# Interface mutations in a minibinder against an Oceanospirillaceae dehydrogenase

The target was a dehydrogenase from Oceanospirillaceae.

Target sequence: MTDFYTYHLNLMKLAYNNLIKQPPFNDPAISADDAEFLEQFEALTKGFEKNETWAYEEGQLILSRLVRAYPHLVHLVARDLFWLFGGDCLHHMADEELERFAELDEARAEAERKGEPFDYLSERTRRFN

Starting binder sequence: SELERRVKRAEHIFIKEVFSVVYDNGIPPSKEIIEEAYDKVKEIVENVKDFDDLIEKLKELVKKVFKQ

Modelled complex:
Amino acid sequence: MTDFYTYHLNLMKLAYNNLIKQPPFNDPAISADDAEFLEQFEALTKGFEKNETWAYEEGQLILSRLVRAYPHLVHLVARDLFWLFGGDCLHHMADEELERFAELDEARAEAERKGEPFDYLSERTRRFN
Amino acid sequence: SELERRVKRAEHIFIKEVFSVVYDNGIPPSKEIIEEAYDKVKEIVENVKDFDDLIEKLKELVKKVFKQ
Repeated sequence: MTDFYTYHLNLMKLAYNNLIKQPPFNDPAISADDAEFLEQFEALTKGFEKNETWAYEEGQLILSRLVRAYPHLVHLVARDLFWLFGGDCLHHMADEELERFAELDEARAEAERKGEPFDYLSERTRRFN
Repeated sequence: SELERRVKRAEHIFIKEVFSVVYDNGIPPSKEIIEEAYDKVKEIVENVKDFDDLIEKLKELVKKVFKQ
């Protein structure tokens, strides 16, 4: 069973590990601005792992910067993270995506109201496949 | 219709903002409370200027939901 928190933390770690393998981040002569983005992304992952409240607002800013500055790399970041951070990130999500994620979150909320366990990974996989 | 699409989209965004608060603060509001708020979501959509205004107004609505 993979809970909501662990599921999203794993996606953040995966995204970071994929990004560092791509231009411009894999260049030994990486610019200060590009290096700062990677540091922010890594710090976000660590802040989320420590359950820091600032991470949700920073995630919105970091993903917005990804879309603006690195549009060729957006596909390496799971749509789940755009949903998770919300706000301006939701602007770029299709109606069908928003519906599926909203239904998944509503199902999680119902399980929590009933005091029932919710295997987030299994439910997410079933609803998106 | 286009209005119906925009309202449904805004309802999904509202749900996301509700559950963002829950991630920090515990038990989600009842389904009935959330559904009662949808009329106000429609009002917001009909009067909103742009996406940023939509998000701001939906977050204000979320605060009211949790004060009940």

All structures and binding effects described here are computational predictions that would need testing by experiment.

## Helix 1 and the following loop

The first design introduced F19Y+D24L into binder helix 1, where Phe19 lay against target Asp105, Glu106 and Ala109, and Asp24 grazed target Tyr56. With both mutations introduced, predicted affinity rose, and this design replaced the starting binder as the parent. Tyr19 kept the ring's contacts and added a hydrogen bond to target Arg113, while Leu24 settled against target Thr53 and Tyr56. The new hydroxyl, the added nonpolar packing or both may have helped.

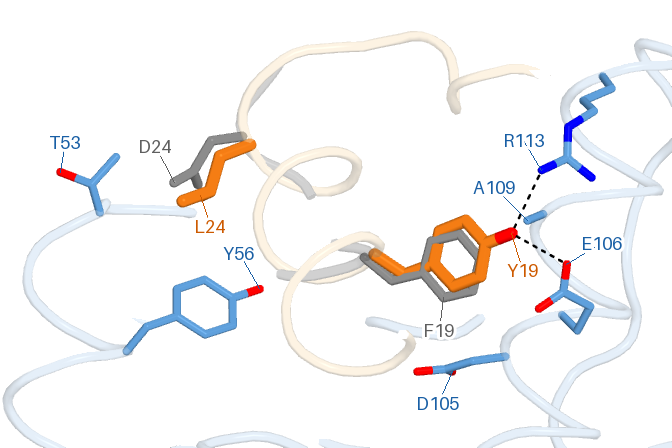
F19Y+D24L with target Thr53, Tyr56, Asp105, Glu106, Ala109 and Arg113, showing old side chains in gray, new ones in orange and target residues in blue. In every panel, a dashed line is a polar contact in that particular model; only those that persist from model to model count as bonds in the text.

E17L+P28Y altered binder Glu17, hydrogen-bonded to the backbone of target Gly87, and loop residue Pro28, which touched target Glu112 and Arg113. The swap left predicted binding about level with the parent, which was retained. Leu17 made no lasting target contact, whereas Tyr28 kept the proline's partners and added Ala109. A loss and a gain may have cancelled, although contacts also shifted elsewhere.

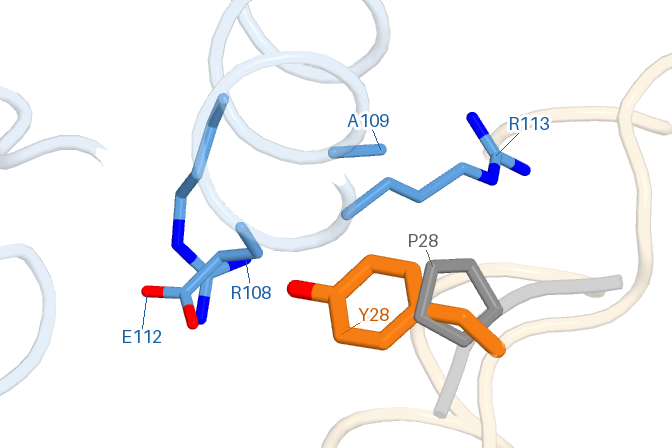
P28Y beside target Arg108, Ala109, Glu112 and Arg113.

R9E reversed the charge of binder Arg9 in helix 1, which formed a salt bridge with target Asp95, hydrogen-bonded to the backbone of Leu90 and Met93, and touched Leu98. The R9E form was predicted to perform far worse than the parent and was dropped. No reliable bound arrangement emerged. Glutamate cannot donate hydrogen bonds to backbone carbonyls and would probably be repelled by Asp95.

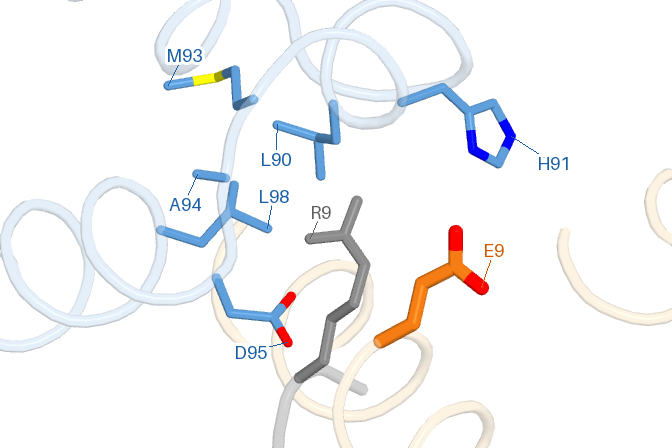
R9E beside target Leu90, Met93, Asp95 and Leu98.

R9W+H12V replaced the same arginine along with binder His12, which rested on target Leu98, Glu99 and Ala102. With this pair introduced, computed affinity fell sharply, and the parent stood. Trp9 touched only target Leu98, and Val12 met Trp83 and Leu98. Losing the arginine's polar network was a plausible cause, but the effects of the two mutations could not be separated.

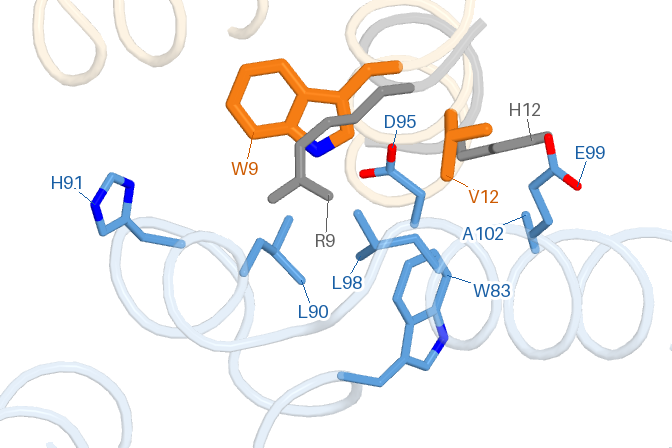
R9W+H12V beside target Trp83, Leu90, Asp95, Leu98, Glu99 and Ala102.

P28I exchanged the binder's loop proline next to target Glu112 and Arg113. The swap gave a stronger predicted binder, which became the parent. Ile28 touched the same residues, and binder Ile15 gained contact with target Glu106. Isoleucine may have fitted the aliphatic stems of Glu112 and Arg113 better, or removing proline may have let the loop relax.

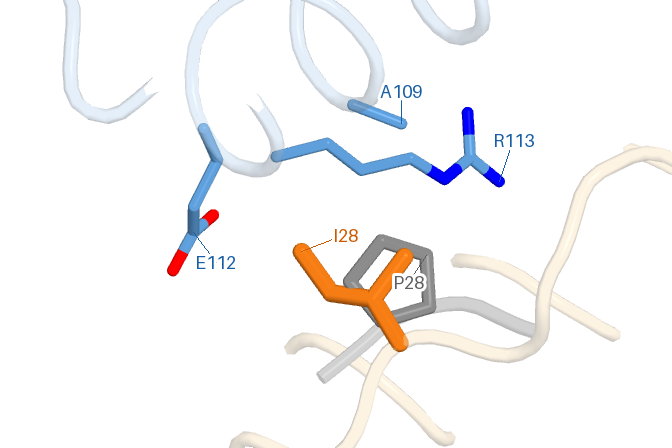
P28I beside target Ala109, Glu112 and Arg113.

## The middle of helix 1 and the neighboring helices

H12L placed an aliphatic side chain where binder His12 met target Leu98, Glu99 and Ala102. Against the target, this form was predicted to fare far worse than the parent and was discarded. Leu12 no longer reached Ala102, and binder Ile13, Ile15 and Phe51 lost their respective contacts with target Leu98, Glu106 and Leu90. The flat, polar histidine ring may have helped seat the helix.

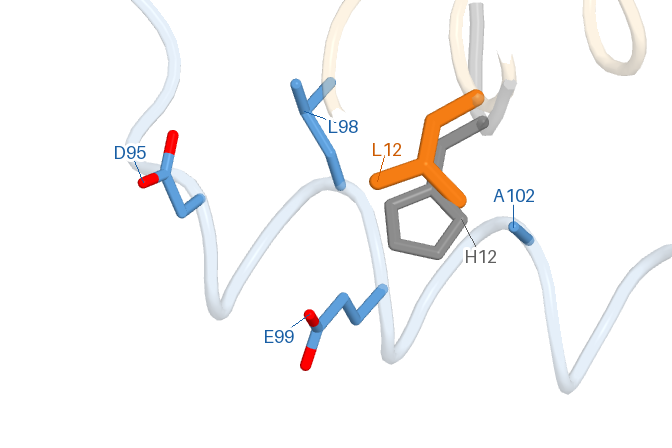
H12L beside target Asp95, Leu98, Glu99 and Ala102.

I34D+I55H changed binder Ile34 in helix 2, which only brushed target Arg113, and Ile55 in helix 3, which lay against target Gly87. With both in place, predicted affinity dropped steeply, and neither was kept. The binder could not be placed on the target with confidence. Polar replacements for these isoleucines may have disturbed packing among the binder's own helices, though neither could be blamed individually.

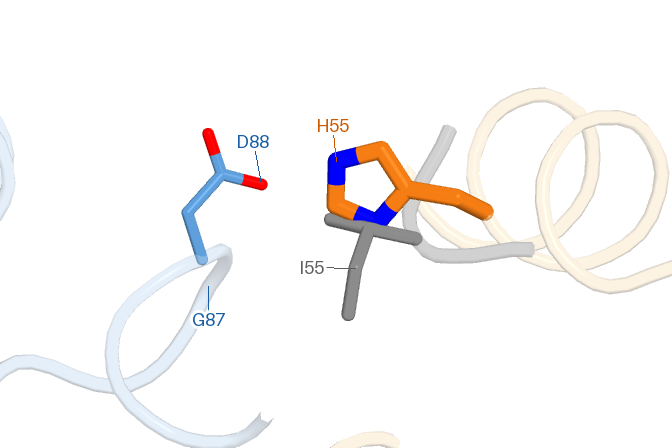
I55H near target Gly87 and Asp88, with the variant superimposed on the parent's pose.

F51W enlarged binder Phe51 in helix 3, whose ring contacted target Asp88, Leu90 and His91. After the swap, the design was expected to bind much like the parent and was not adopted. Trp51 stayed against Leu90 and His91 and hydrogen-bonded to Asp88, while binder Ile55 lost touch with target Gly87. The site appeared to accept a larger aromatic ring without net benefit.

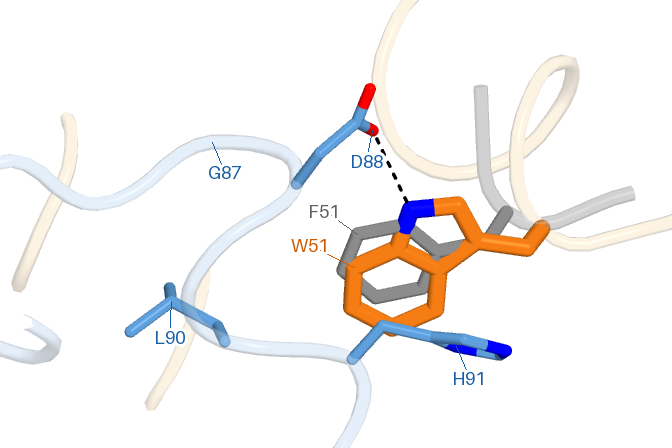
F51W beside target Gly87, Asp88, Leu90 and His91.

Y19K replaced binder Tyr19, which covered target Asp105, Glu106 and Ala109 and hydrogen-bonded to Arg113. The Y19K form performed far worse than the parent in the prediction and was set aside. It yielded no dependable model of the complex. Despite the nearby acidic residues, a flexible positive side chain probably could not substitute for the ring's broad packing surface.

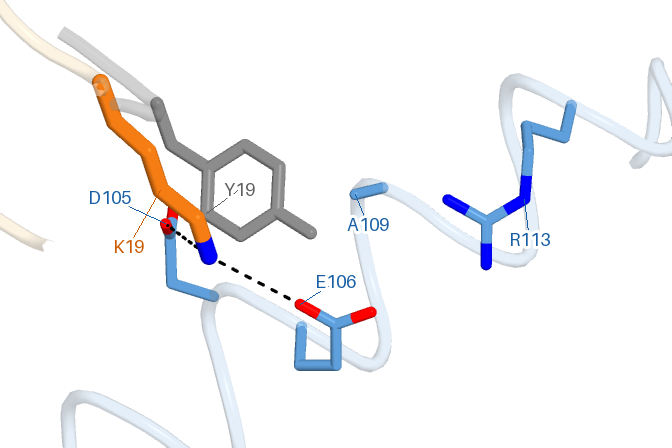
Y19K beside target Asp105, Glu106, Ala109 and Arg113.

F51L removed the binder's aromatic ring from target Asp88, Leu90 and His91. With leucine introduced, modelled affinity fell by a wide margin, so Phe51 stayed. Leu51 reached only His91, and binder Ile13 and Lys16 parted from target Leu98 and Leu90, respectively. Since tryptophan had been tolerated, the site seemed to need the size or flatness of an aromatic ring as well as its hydrophobicity.

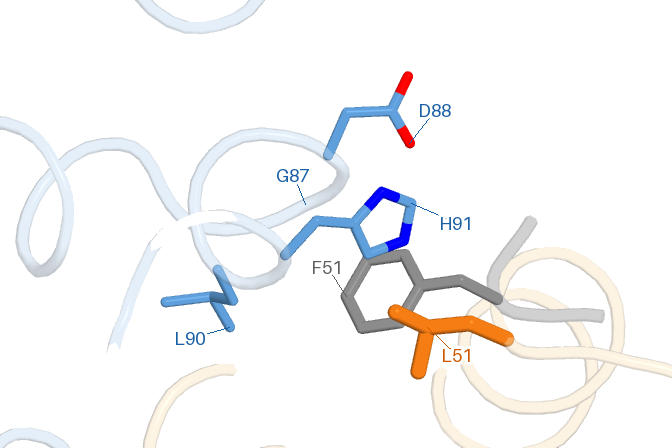
F51L beside target Gly87, Asp88, Leu90 and His91.

## The helix 1 face along target Asp95 to Glu106

H12T shortened binder His12 at its contact with target Leu98, Glu99 and Ala102. The swap produced a much weaker predicted binder and was rejected. Thr12 touched target Trp83 and Leu98 but missed Glu99 and Ala102, while binder Ile13 and Ile15 lost their contacts with Leu98 and Glu106. Polarity alone appeared insufficient: threonine was probably too short, and its branched side chain also tends to suit helices poorly.

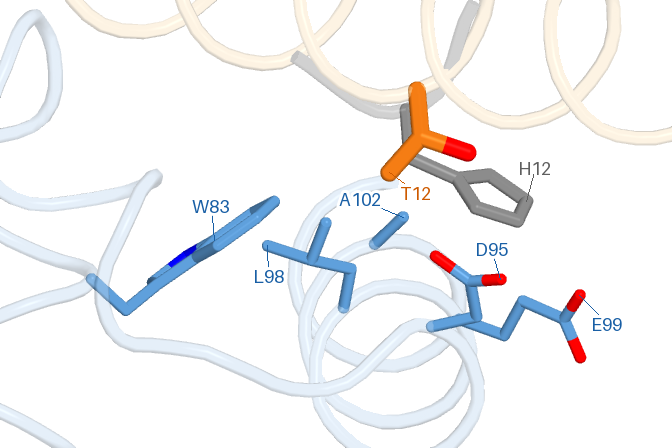
H12T beside target Trp83, Leu98, Glu99 and Ala102.

H12R put a long, positive side chain in place of the same histidine, facing target Leu98, Glu99 and Ala102. Against the target, this form was predicted to do worse than the parent, which was kept. Arg12 preserved the histidine's contacts, although binder Lys16 lost touch with target Gly86. Spanning the whole patch may have limited the penalty, but the contacts did not clearly explain the decline.

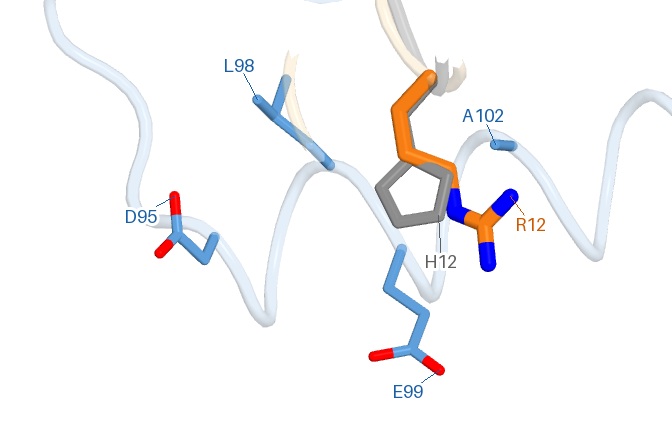
H12R beside target Asp95, Leu98, Glu99 and Ala102.

R9T substituted a small, neutral residue for binder Arg9, the partner of target Asp95, Leu98 and the Leu90 and Met93 backbone. With R9T introduced, computed affinity fell heavily, and the mutation was dropped. No trustworthy binding pose was found. Because threonine adds no negative charge, the result suggested that losing arginine's reach and polar bonds was costly even without repulsion.

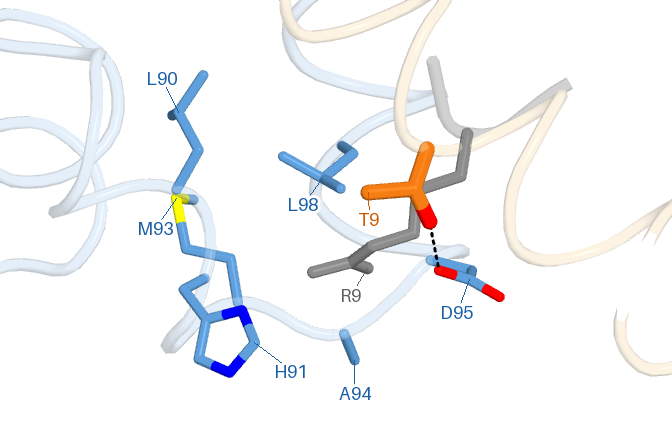
R9T beside target Leu90, Met93, Asp95 and Leu98.

I15V trimmed binder Ile15, which leaned on target Glu106. Swapping in valine left predicted binding essentially unchanged, and the parent remained. Val15 only skimmed target Ala102 and Glu106, implying that close packing at this position contributed little.

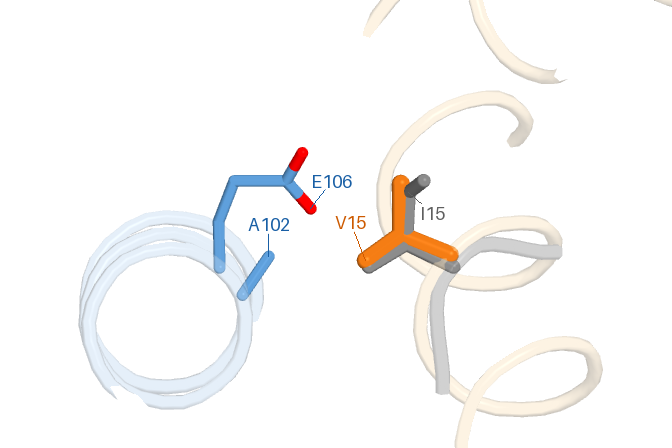
I15V beside target Ala102 and Glu106.

## Helix 1 in and around the contact face

V22A reduced binder Val22, which had no persistent contact with the target. The V22A form was predicted to outperform the parent and took its place. Ala22 also made no stable contact, but binder Tyr19 gained a hydrogen bond to target Glu106, and binder Tyr23 moved from target Phe4 and Tyr56 to Arg108. The benefit was presumably indirect, perhaps because a smaller side chain let the helix settle differently.

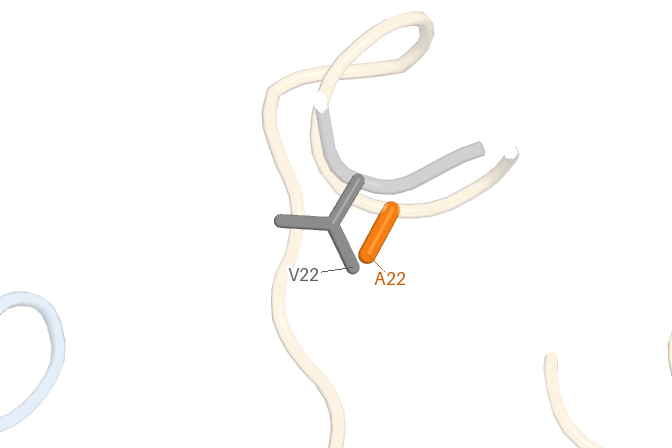
V22A, with no target residue close enough to be drawn.

I15V+S20L changed binder Ile15, now against target Ala102, and Ser20, which lacked a consistent target partner. With the pair introduced, predicted affinity held steady, and neither mutation was carried forward. Leu20 reached target Tyr56, and Val15 grazed Glu106. Binder Ile13, Lys16 and Glu17 lost their respective interactions with target Leu98, Leu90 and Gly87, which may have offset the contacts gained.

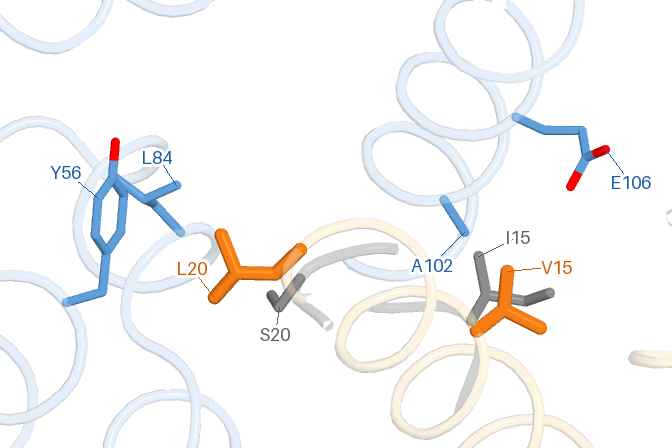
I15V+S20L beside target Tyr56, Leu84, Ala102 and Glu106.

H12L was then made in the parent carrying Ala22, where binder His12 still touched target Leu98, Glu99 and Ala102. The swap gave a weaker predicted binder and was not kept. Leu12 held the histidine's contacts this time, though binder Ile13 and Lys16 lost packing against target Leu98 and Leu90. Retaining Ala102 may explain why the penalty was milder than before, but the contacts did not fully account for histidine's advantage.

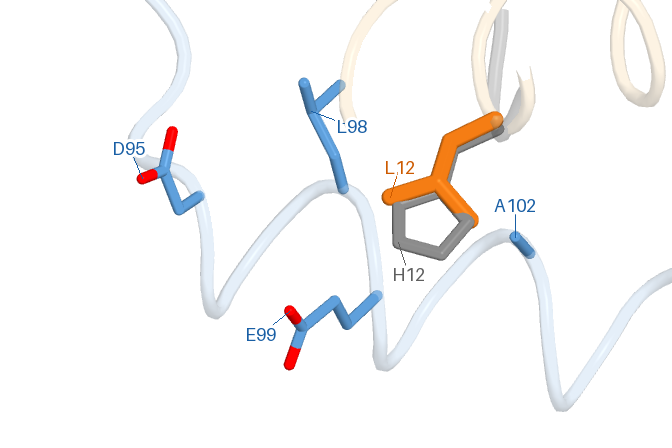
H12L in the Ala22 background, beside target Asp95, Leu98, Glu99 and Ala102.

## The interface as a whole

The best design carried F19Y+V22A+D24L+P28I. It was predicted to bind far better than the starting binder, and its interface was modelled with confidence.

Final binder sequence: SELERRVKRAEHIFIKEVYSVAYLNGIIPSKEIIEEAYDKVKEIVENVKDFDDLIEKLKELVKKVFKQ

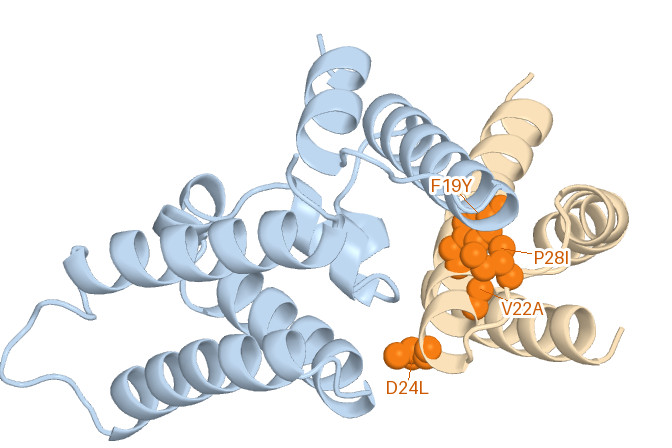
The whole final complex, with the target in pale blue, the binder in pale orange and the side chains changed by F19Y+V22A+D24L+P28I as orange spheres.

The predictions favored an interface carried by binder positions 9, 12, 19 and 51. Position 9 called for arginine, linking target Asp95 with the backbone of Leu90, His91 and Met93. Histidine at 12, across target Leu98, Glu99 and Ala102, surpassed every replacement tried. Position 19 suited an aromatic ring over target Asp105, Glu106 and Ala109, with tyrosine also offering hydrogen bonds to Glu106 and Arg113. Position 51 accepted phenylalanine or tryptophan against target Asp88, Leu90 and His91.

Around these anchors, the predictions preferred isoleucine to proline at binder position 28 and alanine to valine at 22. The value of binder Leu24 remained uncertain, since it arrived with Tyr19 and was not among the final contacts. Additional contacts, such as those of binder Leu20 or Tyr28, did not guarantee a better design. The changes to avoid, according to the predictions, were replacing binder Arg9 or His12, removing the aromatic ring at 19 or 51, and making Ile34 and Ile55 polar together.